Client: The target is a protein often found in actinomycetes, clustered with signal peptidase and/or RNaseHII, possibly just one domain of it.

Target sequence: MSAEDLENYETDMELQLYREYRDVVGLFTYVVETERRFYLANHVDLQARSADGEVYFDLTLQDAWVWDVYRSARFVKNVRVITFKDVNVEELAKSDDLELLKASDLGNDLGN

Starting binder: SREEKKKIYEKIFMILDEQIDELFEMIEELNKEIAETDDPEEIKEKRKIKKQAINQIRINLQIMAAIRKALNQ

Predicted complex (target, then binder):
Amino acid sequence: MSAEDLENYETDMELQLYREYRDVVGLFTYVVETERRFYLANHVDLQARSADGEVYFDLTLQDAWVWDVYRSARFVKNVRVITFKDVNVEELAKSDDLELLKASDLGNDLGN
Amino acid sequence: SREEKKKIYEKIFMILDEQIDELFEMIEELNKEIAETDDPEEIKEKRKIKKQAINQIRINLQIMAAIRKALNQ
């Protein structure tokens, strides 16, 4: 497999990831970023813990989706992450409002 | 006003989302053209355009994610 063929394969995998993300992001309440991965999730438990004088984070996600180009099954029932790095958790805007806008006839919105 | 700004963000979101549909259609057409041609230089140029379109989908998704965050405030 040439370097060009590998690049084209990876680009097609990215396209599949972007399509799936677009289709599913509205199903989730939270975005979670760790050093290595980006997740969508409906339940997040983040605990700061201490071991041997060092602080680490114990993250549990339930009903999750993982941003991973090479992963064939991205919906994950449970995820546990133990890390010494920061974890970012943000709540997403309610997707139902945005989906209702897509259902409306947006062709009339320029008349305002 | 805050309500006018919210309405503008929602409109921009919908435009970006519609552009993603158009980009998917362009990529599908490029895939067909690549499969139908034997010219290596033409294939290379079409794959470059395809990569640019996929990158634009990523950019649109990033902007849409930022709009989702802004609308939650």

Consultant: All structures and binding effects here are computed, and only experiments could confirm them.

Client: What happens when the binder's Lys7 goes to Glu and Asp21 to Asn?

Consultant: That step ranks lower, so the start remains the running best. Both positions lie in the first helix. Position 7 has no steady contact either way, while Asn21 trades a salt bridge with target Arg22 for a hydrogen bond. Losing that charge pairing is the likelier cost.

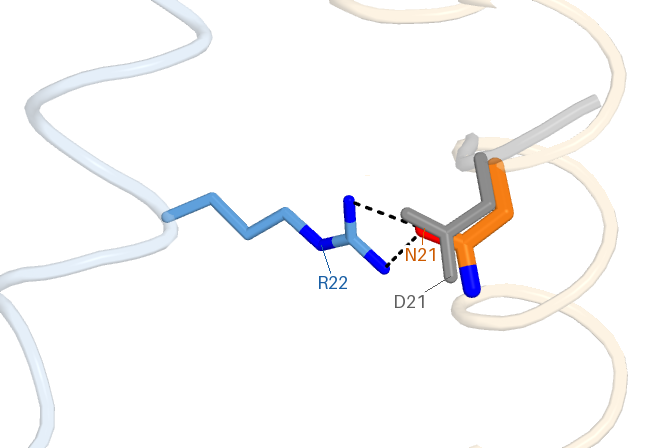
Asp21 to Asn beside target Arg22, with the old side chain gray, the new one orange and target residues blue. Throughout, dashed lines are the polar contacts of just the one model drawn; the discussion ignores those that don't recur across predictions.

Client: And Asp17 to Glu with Ile54 to Val?

Consultant: Computed binding goes up, and both changes carry forward. Glu17 keeps the salt bridge to target Arg22 but drops the one to Lys102. In the second helix, the smaller Val54 still rests against target Thr11, Leu15 and Tyr18. Nearby, binder Arg47 gains a salt bridge to target Asp5, and binder Lys50 reaches Asn8 and Thr11. That end may seat better, though neither change can take sole credit.

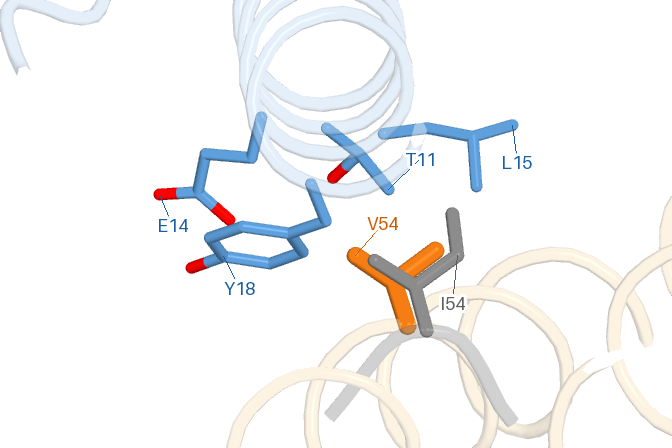
Ile54 to Val among target Thr11, Glu14, Leu15 and Tyr18.

Client: How about Asp21 to Glu and Arg68 to Ile?

Consultant: This is a far poorer predicted binder, with no reliable placement on the target. Asp21 pairs with target Arg22 in the running best, and Arg68, late in the second helix, touches target Val25. A longer acid or a shorter, uncharged side chain could each be responsible.

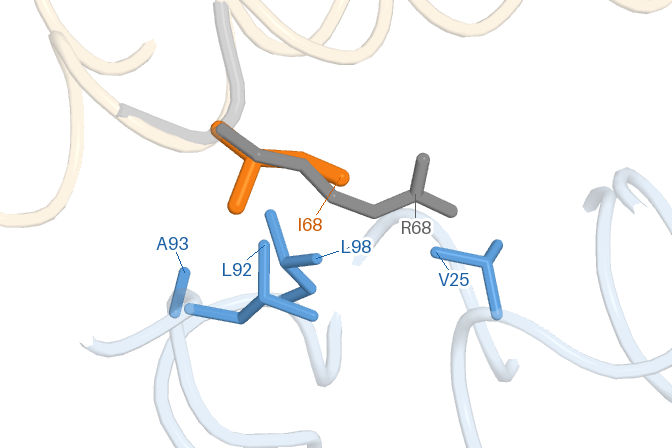
Arg68 to Ile, overlaid on the earlier pose, near target Val25, Leu92, Ala93 and Leu98.

Client: What about Met14 to Phe with Lys50 to Gln?

Consultant: Computed binding goes down sharply, and the docking becomes uncertain. Met14 only grazes target Leu101, whereas Lys50 hydrogen-bonds to target Asn8, lies against Thr11 and pairs with Asp12. Gln cannot form that salt bridge, making it the stronger suspect.

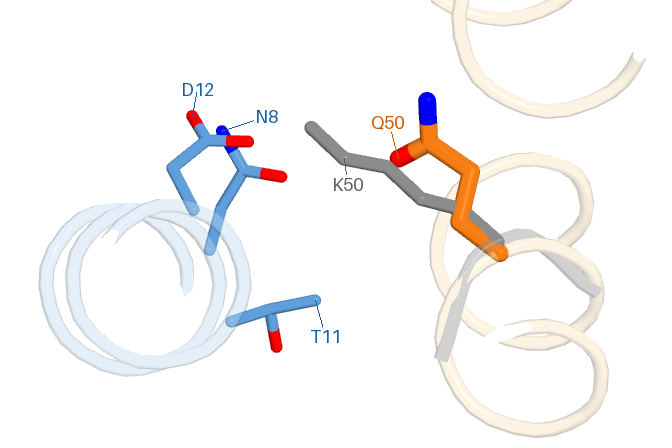
Lys50 to Gln, overlaid on the earlier pose, near target Asn8, Thr11 and Asp12.

Client: Suppose Glu17 goes to Lys and Arg58 to Glu.

Consultant: The double charge reversal is predicted to be strongly deleterious, leaving no dependable pose. Lys17 would put a positive charge where Glu pairs with target Arg22, plausibly causing repulsion. The step also replaces Arg58, which leans on target Tyr18.

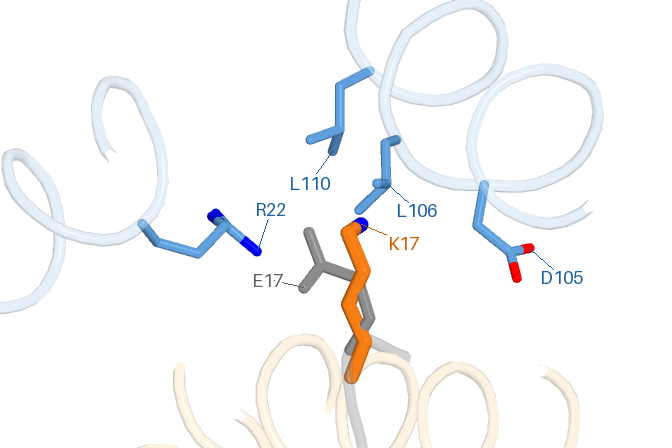
Glu17 to Lys, overlaid on the earlier pose, near target Arg22 and Asp105.

Client: And Met14 to Phe with Asn72 to Ala?

Consultant: This ranks higher and becomes the running best. The Phe14 ring settles against target Leu98 and Lys102. Near the binder's end, Ala72 gives up a hydrogen bond to the backbone of target Glu91 but still touches Glu91 and Leu92, while binder Arg68 gains hydrogen bonds to Ala93 and Ser95. Since Phe14 is tolerated here, Gln50 probably caused the earlier drop.

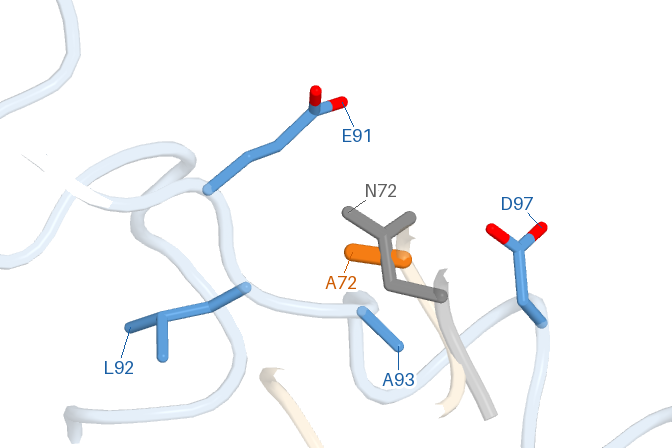
Asn72 to Ala beside target Glu91, Leu92 and Ala93.

Client: What do Lys69 to Arg and Ala72 to Gln do?

Consultant: They are predicted to diminish binding greatly. Arg69 retains the salt bridge to target Glu90 but loses Leu92, and Gln72 adds a hydrogen bond to the Leu92 backbone. However, binder Arg68 loses its packing on Leu92 and its backbone-to-backbone bond with Ala93. The larger side chains may unseat it from this target loop.

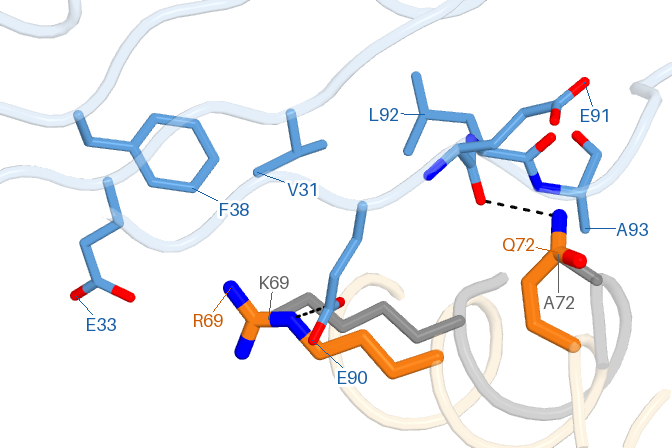
Lys69 to Arg and Ala72 to Gln near target Glu90, Glu91, Leu92 and Ala93.

Client: How do Glu17 to Asp and Phe24 to Val fare?

Consultant: The pair ranks far lower, without a trustworthy pose. Asp17 already pairs with target Arg22 in the starting design, so suspicion falls more on Val24. It may give up the ring's packing against target Leu15 and Arg19 while offering nothing in return.

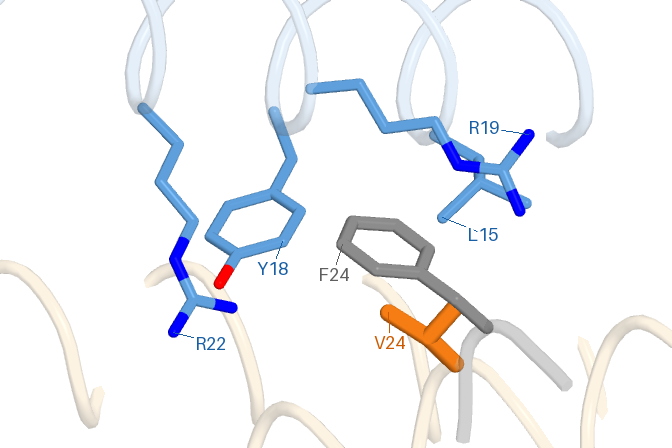
Phe24 to Val facing target Leu15, Tyr18, Arg19 and Arg22.

Client: And Val54 to Asn with Lys69 to Asn?

Consultant: Computed binding goes down steeply, and no convincing complex emerges. Asn54 would bring a polar amide to the largely nonpolar patch of target Thr11, Leu15 and Tyr18. Asn69 would forfeit the salt bridge to target Glu90. Their effects cannot be separated here.

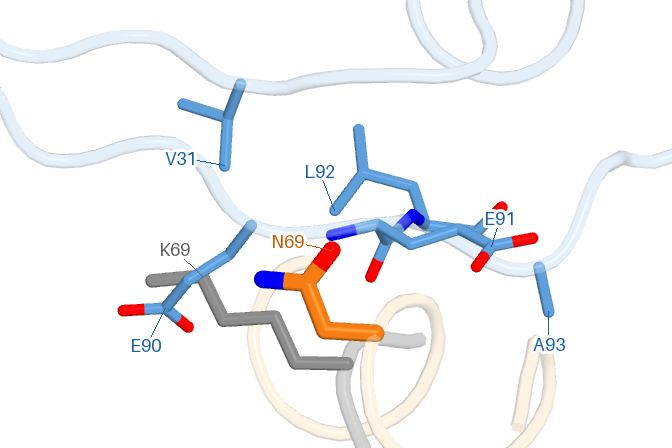
Lys69 to Asn, overlaid on the earlier pose, near target Glu90 and Leu92.

Client: What about Phe24 to Leu and Leu71 to Ile?

Consultant: They make a much poorer predicted binder, with its position unresolved. Leu71 only brushes target Ala93 and Leu98. Leu24 may cover target Leu15 and Arg19 less well than Phe, though Ile also suits a helix less than Leu does.

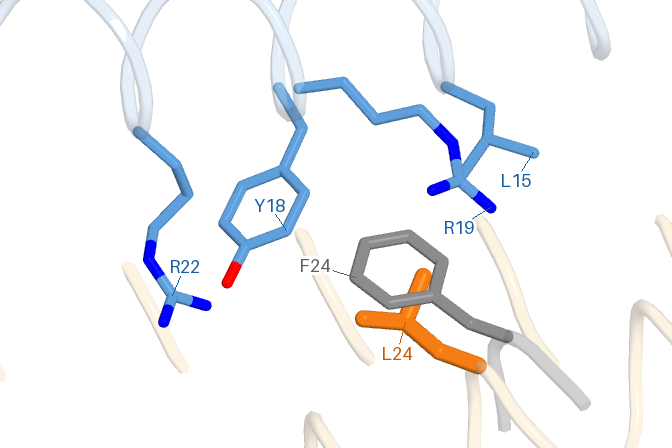
Phe24 to Leu facing target Leu15, Tyr18, Arg19 and Arg22.

Client: Suppose Glu25 goes to Asp and Arg58 to Gly.

Consultant: That is predicted to be neutral, and the running best stands. Position 25 has no steady contact, and Gly58 nearly loses touch with target Tyr18. Arg58 thus seems dispensable, which points toward Lys17 in the double charge reversal, although Glu58 could carry its own cost.

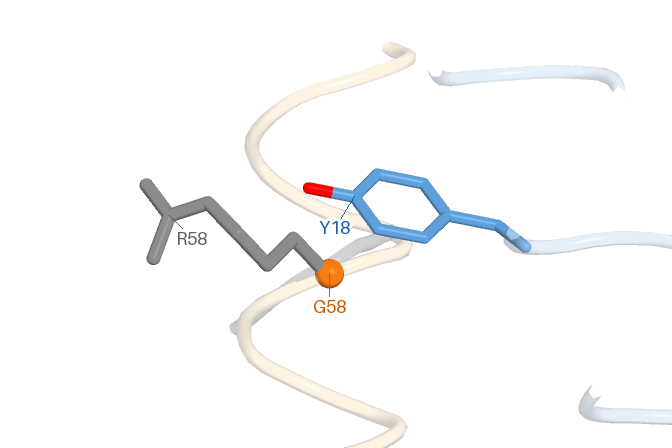
Arg58 to Gly beside target Tyr18.

Client: And Ala65 to Met with Arg68 to Ile?

Consultant: The step ranks lower. Met65 reaches target Val31 and Leu92, which Ala scarcely touches or misses. But Ile68 keeps only Leu92, losing Val25 and the hydrogen bonds to Ala93 and Ser95, and the binder shifts. Those losses probably outweigh the new packing.

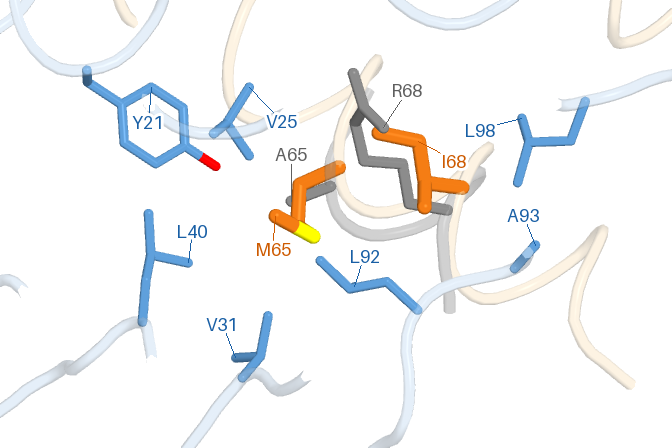
Ala65 to Met and Arg68 to Ile near target Val25, Val31, Leu92 and Ala93.

Client: How about Asp21 to Glu and Phe24 to Trp?

Consultant: These are predicted to be highly deleterious, with no credible docking. Both enlarge side chains facing the target helix bearing Leu15, Arg19 and Arg22, so crowding is plausible. Both steps with Glu21 fare badly, but neither isolates it.

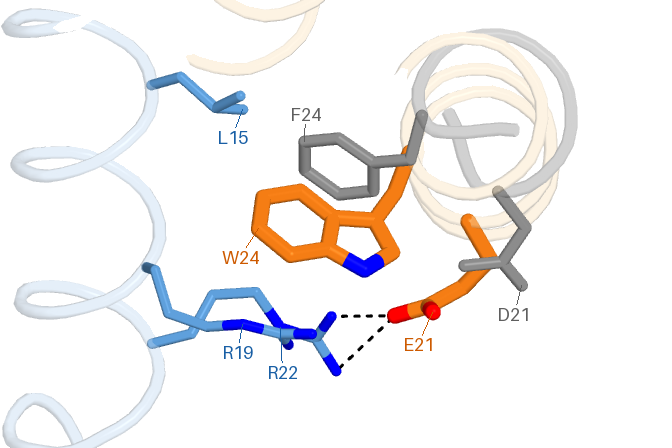
Asp21 to Glu and Phe24 to Trp near target Leu15, Arg19 and Arg22.

Client: What happens with Glu10 to Ala and Ala65 to Leu?

Consultant: They are predicted to boost binding, and both join the running best. Ala10 still touches target Leu101 but removes a negative charge close to Asp105. Leu65 reaches target Phe38 and Leu92, and binder Leu71 now rests on Leu98. Less repulsion and fuller hydrophobic packing may both contribute.

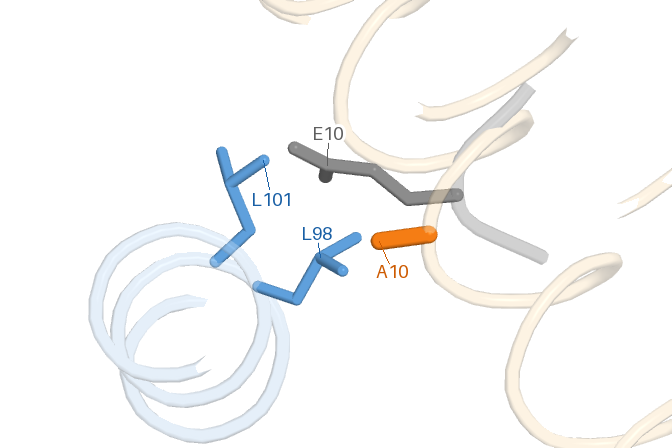
Glu10 to Ala near target Leu98 and Leu101.

Client: And Arg58 to Ala with Lys69 to Ile?

Consultant: Computed binding stays about level, so neither is kept. Ala58 still meets target Tyr18. Ile69 loses the salt bridge to target Glu90 but lies against Val31, Glu90 and Leu92. Packing can apparently replace the charge pair here.

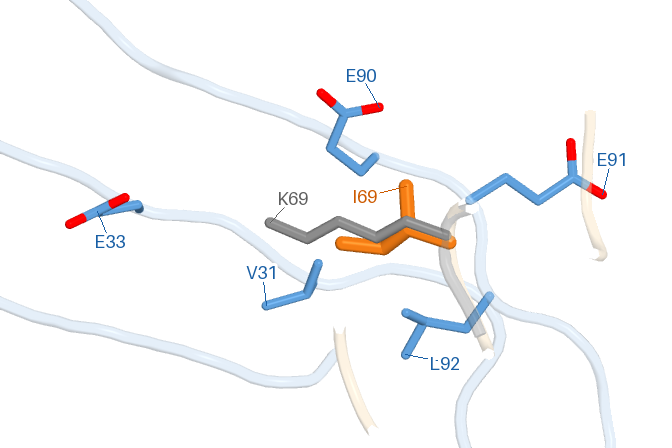
Lys69 to Ile near target Val31, Glu90 and Leu92.

Client: What about Lys7 to Tyr and Phe24 to Asp?

Consultant: The design ranks about the same, leaving the running best in place. Tyr7 leaves target Asp105 and only skims Leu101. Asp24 exchanges packing on target Leu15 and Arg19 for salt bridges to Arg19 and Arg22, and binder Glu28 also pairs with Arg19. These bridges, unavailable to Val, Leu or Trp, may compensate for the missing ring.

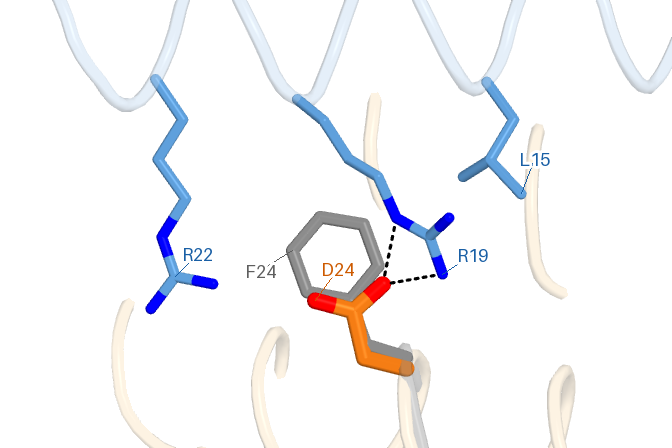
Phe24 to Asp facing target Leu15, Arg19 and Arg22.

Client: Suppose Phe14 goes to Tyr and Ile59 to Asp.

Consultant: The effect is predicted to be neutral, and neither carries forward. Tyr14 keeps the ring against target Leu98 and Lys102 and adds a hydrogen bond to the Glu99 backbone, with no evident net gain. Position 59 makes no lasting contact in either form.

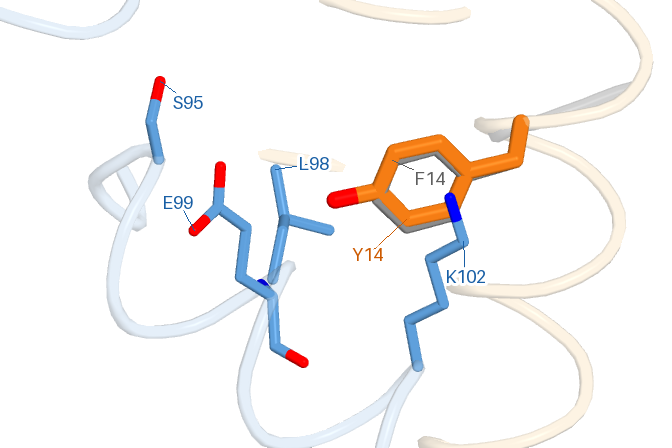
Phe14 to Tyr near target Leu98, Glu99 and Lys102.

Client: And Val54 to Met with Leu61 to Glu?

Consultant: The result is a far poorer predicted binder. Met54 holds target Leu15 and Tyr18 but swaps Thr11 for Glu14. Glu61 loses contact with target Arg22 and sets a charge against Tyr18 and Tyr21, where burial is probably costly. New salt bridges from binder Glu28 and Arg58 do not rescue it.

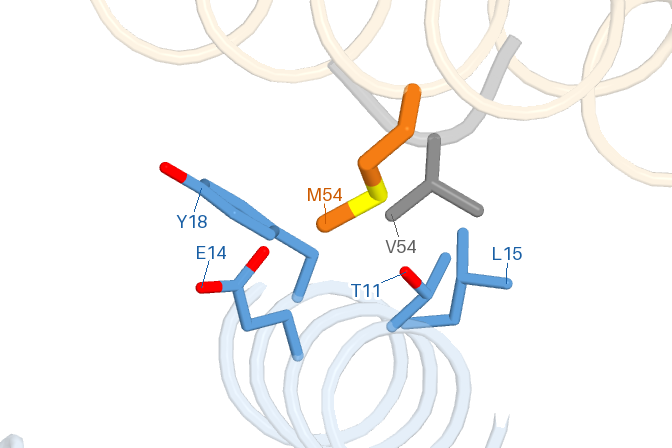
Val54 to Met among target Thr11, Glu14, Leu15 and Tyr18.

Client: Which design is best overall?

Consultant: The one combining Glu10 to Ala, Met14 to Phe, Asp17 to Glu, Ile54 to Val, Ala65 to Leu and Asn72 to Ala. It ranks far higher than the start, with a confidently predicted interface.

Final binder: SREEKKKIYAKIFFILEEQIDELFEMIEELNKEIAETDDPEEIKEKRKIKKQAVNQIRINLQIMLAIRKALAQ

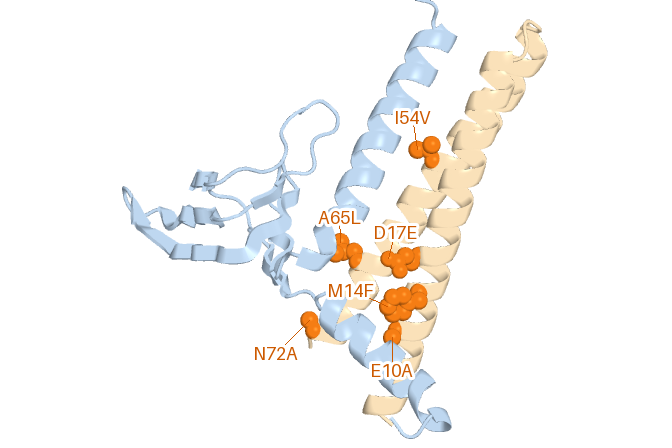
The final complex, with the target pale blue, the binder pale orange and side chains that differ from the start as orange spheres.

Client: What does this target want from a binder?

Consultant: The predictions favor a nonpolar core flanked by matched charges, though the paired changes leave individual contributions uncertain. Binder Val54 and Leu61 cover the patch around target Tyr18, Leu65 meets Phe38 and Leu92, and an aromatic at binder 14 lies on Leu98. Acids at binder 17 and 21 face target Arg22, and binder Lys50 pairs with Asp12. Binder Arg68 grips the target around Ala93, with a small residue at 72 beside it. Binder position 24 accepts Phe or Asp, 69 accepts Lys or Ile, and 58 can be small.

The predictions argue against removing the charges at binder 21, 50 or 68, a positive charge at 17, or an acid at 10. They also disfavor designs with Asn or Met at 54, Glu at 21 or 61, Val, Leu or Trp at 24, or Arg69 together with Gln72.